The target is odorant binding protein 15 from Cerambycinae.

Target sequence: MKPVLVFLCAIVVGITGQNRRIVEEQNLHHIHDACQADPATNADHELLHNLAANIDNPQVGAHMLCESKGVGLQKPNGELDPETIRSKLTVFIDDPAKVDKLIKECAIQKNTPEKTAIYLFMCMDKEGVTYFHEF

Starting minibinder sequence: PPPLSPQELATYERYYRLAYGMAAIDAALAAPVDGPEGEEQARRLARNRRQNVDYYRRKIERLLERRRQQQQ

Co-folded model of the target and the binder:
Amino acid sequence: MKPVLVFLCAIVVGITGQNRRIVEEQNLHHIHDACQADPATNADHELLHNLAANIDNPQVGAHMLCESKGVGLQKPNGELDPETIRSKLTVFIDDPAKVDKLIKECAIQKNTPEKTAIYLFMCMDKEGVTYFHEF
Amino acid sequence: PPPLSPQELATYERYYRLAYGMAAIDAALAAPVDGPEGEEQARRLARNRRQNVDYYRRKIERLLERRRQQQQ
């Protein structure tokens, strides 16, 4: 194998690892931007950064569900997708036991898809996963 | 003062993208406004854009202030 090819493979592997985190963060930001541009899912920015006080707010719920579906954390029918949630978490968290704990604590189906989305994002943020807060 | 670490630079660049990378909102603001409902939506989007910029600008400022305090 030529030395140049081995060197290029090493660069691609390193870039791919860094790129997965960046791609996930940019995708969530893109979805947030699109959800805000739609009046049906627009919510006041200050409320989105205080989910705990706004768990019953209809516009906050509509927005967070739009984000959750947009990145695949909830299916089109509003049900949680634990396989996708795990896939997203492993991009940011190396410890599988922490991933298991977060899914058990935060991926909880609530009485509406909107509350499910708010709780998921709020719970993950409380546990220090900034992906769920910085969008 | 020392240069930004790779992690600090990556965080700065991320916050910059979050603050200013709002292509869908910007496209919606550029569209023609139709009637009072359109005007209200345009004001809401403009306010959302300003609040978003302010939010992440403050995060950048806090990052730089923490660095400055570490130099004391």
């Amino acid at each position: 194998m030529k030395p140049v090819l081995v060197f290029l493979c090493a660069i691609v592997v390193g870039i791919t690892g860094q790129n997965r985190r960046i791609v996930e963060e940019q995708n969530l930001h893109h979805i947030h931007d699109a959800c805000q541009a739609d009046p049906a899912t627009n919510a006041d920015h200050e409320l989105l950064h205080n989910l705990a006080a706004n768990i019953d707010n209809p516009q906050v719920g509509a927005h967070m569900l739009c984000e959750s579906k947009g990145v695949g954390l909830q299916k089109p029918n509003g049900e949680l997708d634990p396989e996708t949630i795990r896939s997203k978490l492993t991009v940011f968290i190396d410890d599988p036991a922490k991933v298991d704990k977060l899914i058990k604590e935060c991926a909880i189906q609530k009485n509406t898809p909107e509350k499910t989305a708010i709780y998921l994002f709020m719970c993950m943020d409380k546990e220090g996963v900034t992906y769920f807060h910085e969008f | 003062p020392p240069p930004l670490s790779p992690q600090e630079l990556a965080t700065y660049e991320r916050y910059y993208r979050l603050a200013y990378g709002m292509a869908a909102i910007d496209a919606a603001l550029a569209a023609p406004v139709d009637g009072p409902e359109g005007e209200e939506q345009a004001r809401r989007l403009a306010r959302n854009r300003r609040q978003n910029v302010d939010y992440y600008r403050r995060k950048i400022e806090r990052l730089l202030e923490r660095r400055r305090q570490q130099q004391q």

Every structure and outcome here comes from computational prediction, and no affinity has been measured.

Problem: Binder Ala24, in helix 2, rests against target Asp33 and hydrogen-bonds to it through its backbone. Gln51, in helix 3, grazes target Asp44, His45 and Glu46. Is candidate p.Ala24Glu/p.Gln51His predicted to bind better than, worse than or the same as the parent sequence, meaning the best design so far?

Solution: Far worse, with no reliable complex modelled. Glutamate may be repelled by target Asp33, but neither substitution is tested alone. The starting design remains the parent.

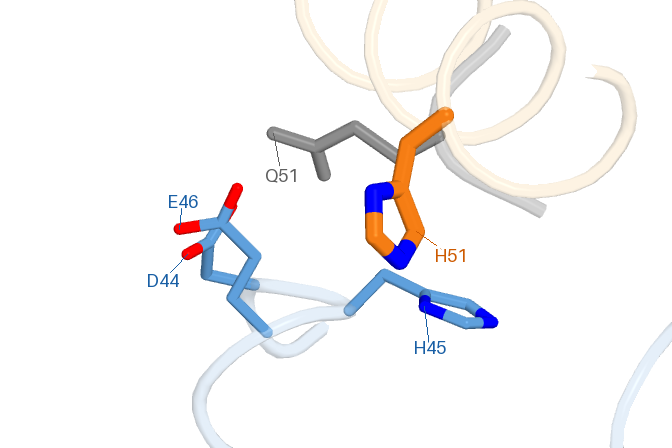
Substitution p.Gln51His on the parent's pose, with the old side chain gray, the new one orange, and target Asp44, His45 and Glu46 blue. These views use one predicted model apiece and draw its polar contacts as dashes; the text goes by what most predictions agree on, which may be fewer bonds.

Problem: Binder Arg14, in helix 1, forms salt bridges with target Glu25 and Glu134, while Arg44, in helix 3, touches target Asn42. Would you expect p.Arg14Ile/p.Arg44Ala to help engagement?

Solution: No, it is predicted to hinder engagement greatly, leaving the binder's placement uncertain. Removing positive charge from beside an acidic surface is a plausible cause, though either substitution could be responsible.

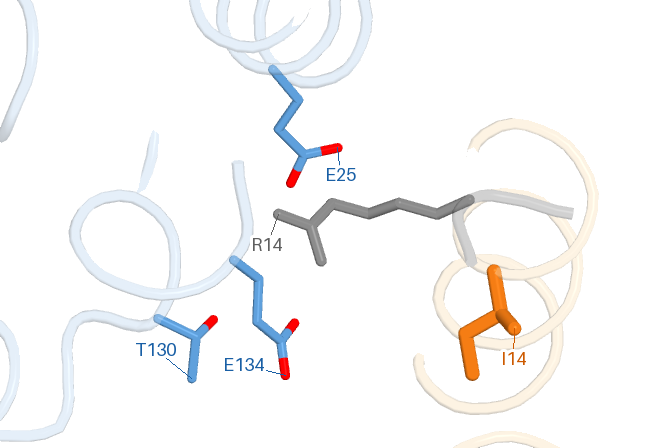
Substitution p.Arg14Ile on the parent's pose, near target Glu25, Thr130 and Glu134.

Problem: Binder Tyr15, in helix 1, lies against target Glu134 and hydrogen-bonds to it. What happens to binding with p.Tyr15Met?

Solution: Predicted binding deteriorates sharply, and no dependable pose emerges. Methionine lacks both ring and hydroxyl, so it probably cannot hold the glutamate as tyrosine does.

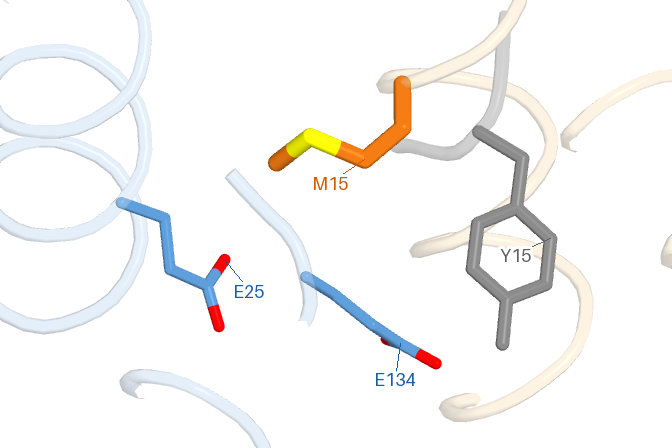
Substitution p.Tyr15Met on the parent's pose, near target Glu25 and Glu134.

Problem: Binder Gln51 only brushes the target, while neighbouring Asn52 touches and hydrogen-bonds to target His45. Is p.Gln51Arg/p.Asn52His predicted to be better, worse or the same?

Solution: Better. Arg51 lies against target Asp44 and Glu46, forming a salt bridge with Asp44. His52 keeps the His45 contacts and adds a hydrogen bond to target His32. Complementary charge and the extra polar link may both contribute. This candidate becomes the parent sequence.

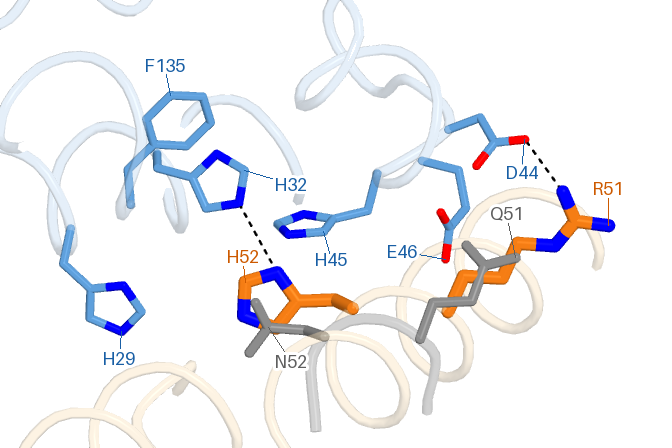
Substitutions p.Gln51Arg/p.Asn52His among target His32, Asp44, His45 and Glu46.

Problem: Binder Met22, in the loop between helices 1 and 2, nestles against target His29, His32 and Asp33. Would you expect p.Met22Gln to help?

Solution: No, predicted engagement falls steeply, with no trustworthy arrangement of the chains. Glutamine is similar in length but polar, which suggests that the histidine rings favor a nonpolar partner here.

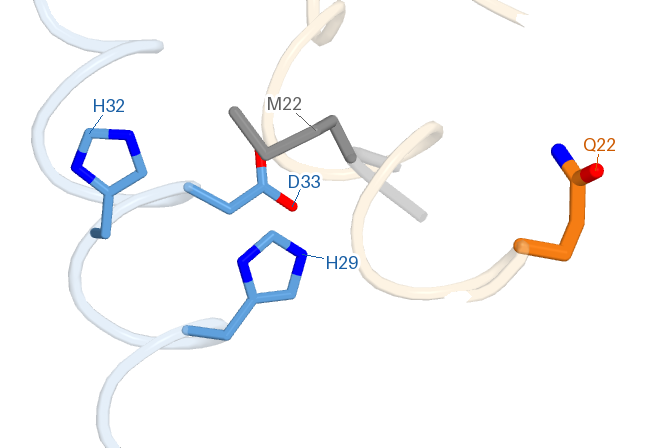
Substitution p.Met22Gln on the parent's pose, near target His29, His32 and Asp33.

Problem: Binder Leu18, in helix 1, sits against target His29 and Phe135. What happens to binding with p.Leu18Glu?

Solution: Binding is predicted to deteriorate severely, and the complex cannot be modelled with confidence. A charged group probably suits these rings poorly, and nearby target Glu134 may repel it.

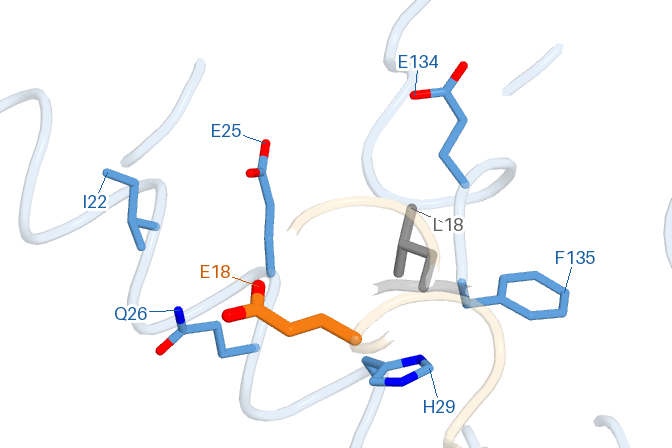
Substitution p.Leu18Glu on the parent's pose, near target Glu25, His29, Glu134 and Phe135.

Problem: Binder Arg17, in helix 1, makes a backbone hydrogen bond to target His29, and Leu45, in helix 3, touches target Pro39 and Asn42. Is p.Arg17Leu/p.Leu45Pro predicted to be better, worse or the same?

Solution: Much worse, without a credible docked structure. Proline may disrupt helix 3, although the share of p.Arg17Leu is unknown.

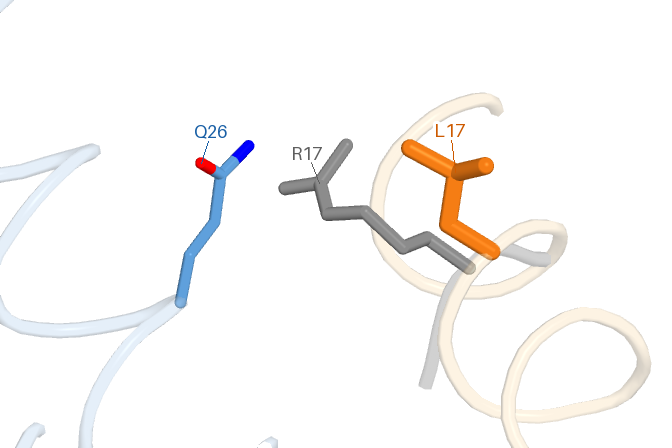
Substitution p.Arg17Leu on the parent's pose, near target Gln26.

Problem: In binder helix 3, Asn48 lies along target residues Asn42 to Asp44, hydrogen-bonding to Asn42 and the Ala43 backbone. Arg58 forms a salt bridge with target Glu46. Would you expect p.Asn48Phe/p.Arg58Tyr to help?

Solution: No, a large loss is predicted, and the pose is unresolved. Phenylalanine cannot supply asparagine's hydrogen bonds, nor tyrosine the positive charge, so either could explain it.

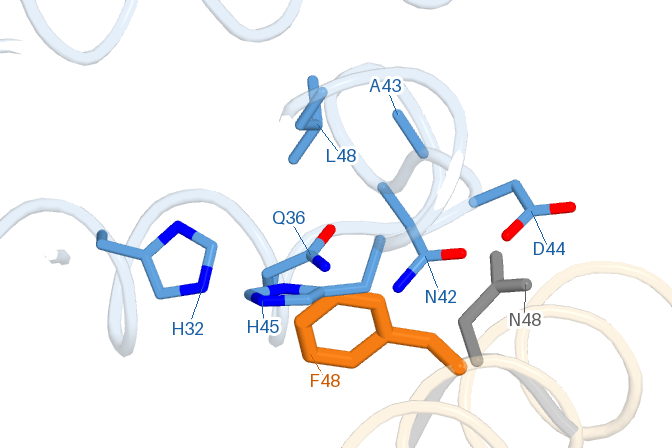
Substitution p.Asn48Phe on the parent's pose, near target Asn42, Ala43, Asp44 and His45.

Problem: Binder Ala23, at the start of helix 2, hydrogen-bonds to target Asp33 through its backbone. What happens to binding with p.Ala23Ile?

Solution: Predicted binding drops heavily, with no convincing fit. A bulky, branched side chain may disturb the helix's first turn or its close approach to the aspartate.

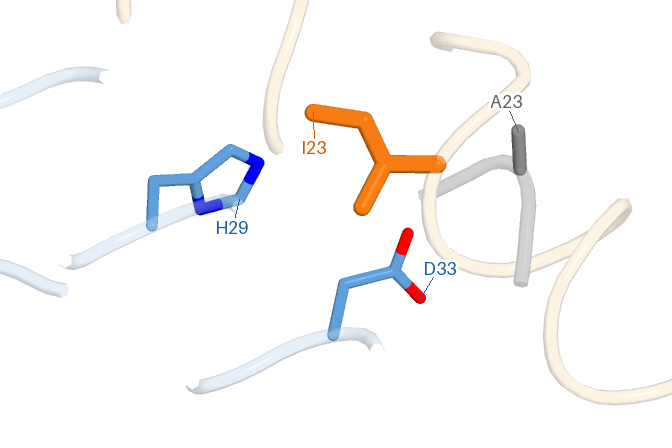
Substitution p.Ala23Ile on the parent's pose, near target His29 and Asp33.

Problem: Binder Ala23 and Ala24 both offer backbone hydrogen bonds to target Asp33. Is p.Ala23Val/p.Ala24Glu predicted to be better, worse or the same?

Solution: Far worse, and the binder finds no secure position. Valine branches like isoleucine, and glutamate again brings negative charge toward Asp33. Both are plausible causes, but they cannot be separated.

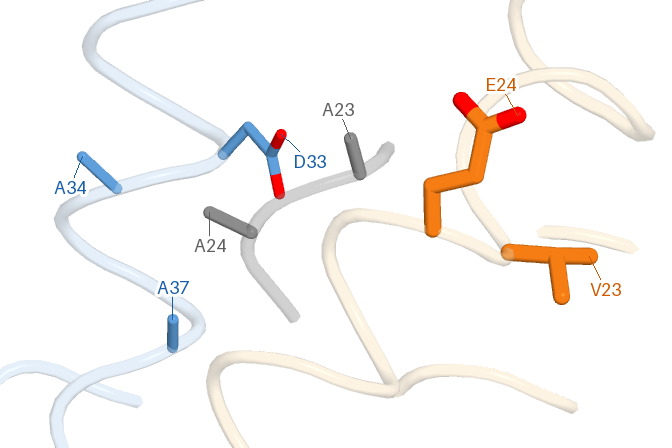
Substitutions p.Ala23Val/p.Ala24Glu on the parent's pose, near target Asp33, Ala34 and Ala37.

Problem: Binder Leu18 still contacts the rings of target His29 and Phe135. Would you expect p.Leu18Arg to help?

Solution: No, it is predicted to hinder engagement, though less than glutamate does. Arg18 keeps both contacts and hydrogen-bonds to the target Glu134 backbone, while binder Arg44 and Leu45 lose touch with target Pro39. Arginine's long hydrocarbon stem may partly stand in for leucine, but neither charge seems to suit the site as well.

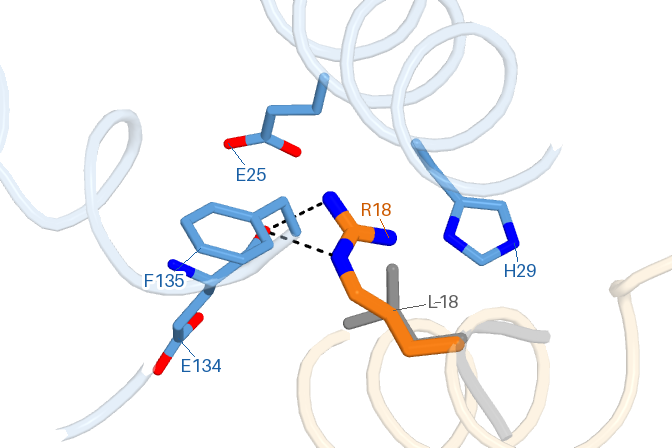
Substitution p.Leu18Arg beside target Glu25, His29, Glu134 and Phe135.

Problem: Binder Arg44 now hydrogen-bonds to target Asn42 and the Pro39 backbone. Tyr56, also in helix 3, touches target Phe135 and hydrogen-bonds to its backbone. What happens to binding with p.Arg44Thr/p.Tyr56Asn?

Solution: Binding is expected to deteriorate greatly, with no reliable pose. Both replacements are shorter and may fall short of their partners.

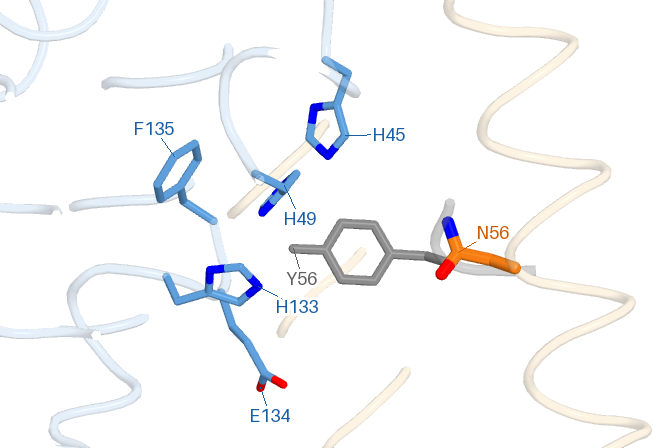
Substitution p.Tyr56Asn on the parent's pose, near target His45, Glu134 and Phe135.

Problem: Binder Ile25, in helix 2, touches target Gln36 and Ala37 and makes a backbone hydrogen bond to Asp33. Is p.Ile25Tyr predicted to be better, worse or the same?

Solution: Better. Tyr25 keeps the Asp33 bond and Gln36 contact, gives up Ala37, and hydrogen-bonds to target Asn42. Its longer reach and hydroxyl probably help tie the target's helix and adjoining loop to the binder. This candidate becomes the parent sequence.

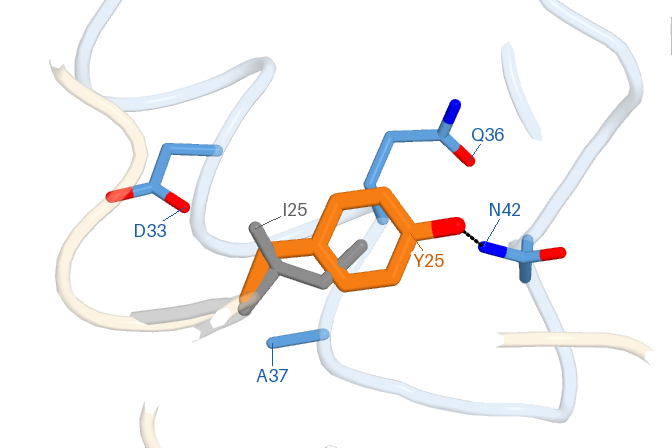
Substitution p.Ile25Tyr beside target Asp33, Gln36, Ala37 and Asn42.

Problem: Binder Tyr25 contacts target Asp33, Gln36 and Asn42, while His52 touches and hydrogen-bonds to target His45. Would you expect p.Tyr25Ile/p.His52Ala to help?

Solution: No, predicted engagement is much poorer. Ile25 regains Ala37 but loses the Asn42 bond, and Ala52 touches His45 without hydrogen-bonding. Binder Met22 also loses target His29 and His32. The drop exceeds the earlier gain from tyrosine, suggesting that a polar side chain at position 52 matters too.

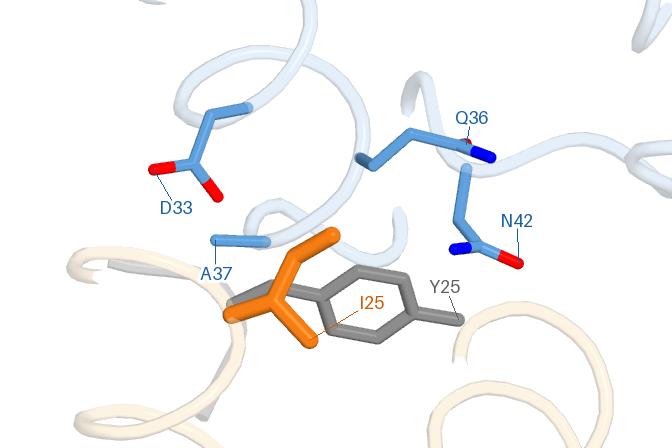
Substitution p.Tyr25Ile beside target Asp33, Gln36, Ala37 and Asn42.

Problem: Binder Arg14 retains its salt bridge with target Glu134, and Ala28, in helix 2, touches target Ala37. What happens to binding with p.Arg14Met/p.Ala28Gly?

Solution: Predicted binding declines drastically, and the docking becomes uncertain. Methionine cannot form the salt bridge, while glycine removes a methyl group and may loosen the helix. Either could account for the loss.

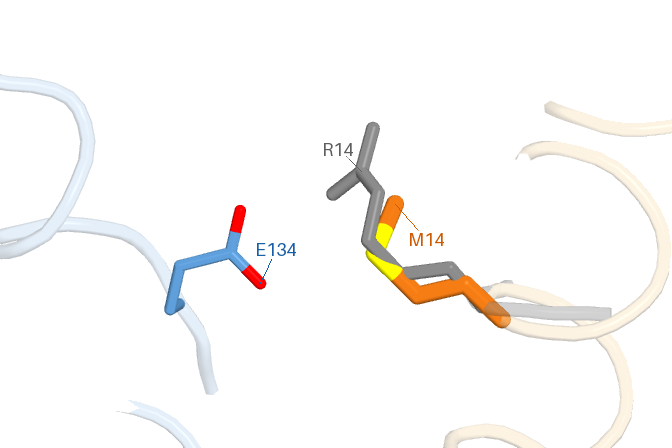
Substitution p.Arg14Met on the parent's pose, near target Glu134.

Problem: Binder Leu45 rests against target Pro39 and Asn42, and His52 hydrogen-bonds to target His45. Is p.Leu45Ile/p.His52Tyr predicted to be better, worse or the same?

Solution: Far worse, with no well-defined complex. Tyrosine may be too large for histidine's place, or isoleucine's branching may fit helix 3 poorly.

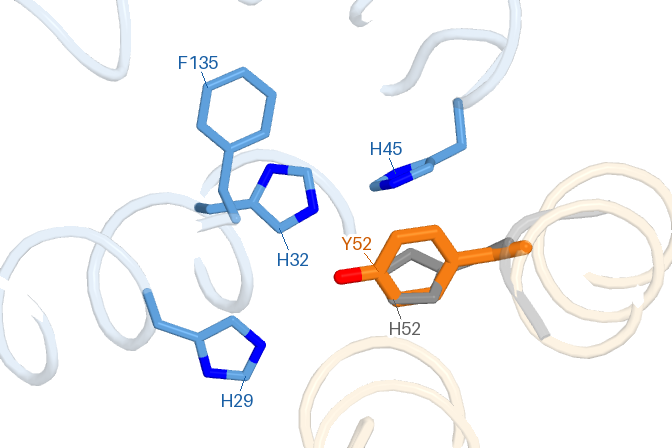
Substitution p.His52Tyr on the parent's pose, near target His29, His32, His45 and Phe135.

Problem: Binder Tyr56 lies against target His45 and Phe135 and hydrogen-bonds to the Phe135 backbone. Would you expect p.Tyr56Thr to help?

Solution: No, it is predicted to hinder engagement severely, leaving no dependable model of the pair. Threonine keeps a hydroxyl but, like the asparagine tried earlier, lacks the ring and reach that this site probably needs.

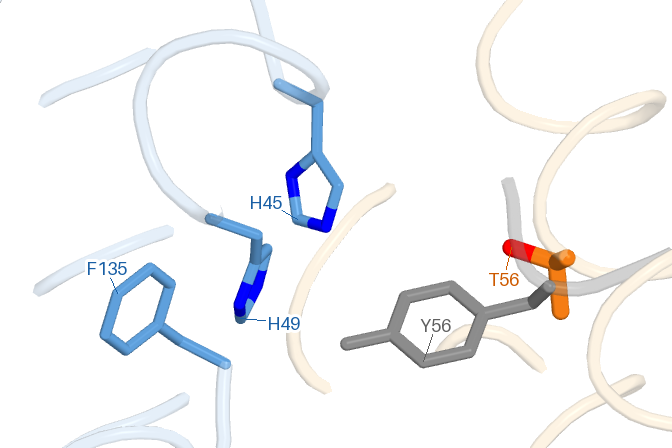
Substitution p.Tyr56Thr on the parent's pose, near target His45, His49 and Phe135.

The best design overall carries p.Ile25Tyr/p.Gln51Arg/p.Asn52His. It is predicted to bind far better than the starting design, with a confidently modelled interface.

Final sequence: PPPLSPQELATYERYYRLAYGMAAYDAALAAPVDGPEGEEQARRLARNRRRHVDYYRRKIERLLERRRQQQQ

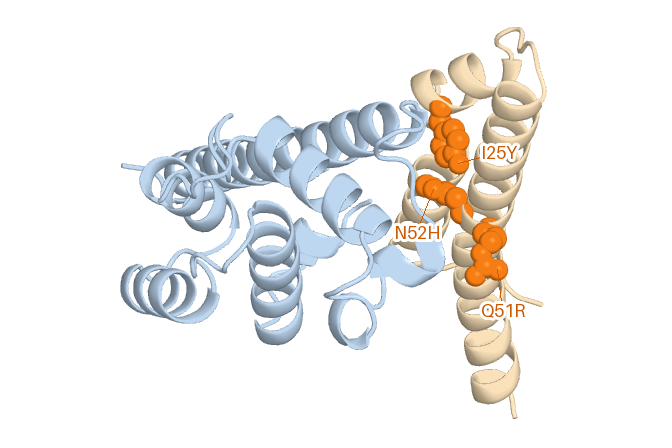
The final complex, with the target pale blue, the binder pale orange, and side chains that differ from the start as orange spheres.

For this target, the predictions favor nonpolar binder residues at 18 and 22 against target His29, His32 and Phe135, and a small residue at 23, where the start of helix 2 presents its backbone to target Asp33. They favor tyrosine at 15, at 25, where it reaches target Asn42, and at 56, beside target His45 and Phe135.

Paired substitutions give less certain support for arginines at binder positions 14, 51 and 58, facing target Glu134, Asp44 and Glu46. The same holds for Ala24 beside target Asp33, Arg44, Leu45 and Asn48 along the target's Pro39 to Asp44 loop, and His52 against target His45.

The predictions argue against charge at binder position 18, a polar replacement at 22, branching at 23 and a short side chain at 56. More tentatively, they discourage glutamate at 24, proline within helix 3 and the removal of positive charges facing the target's acidic residues.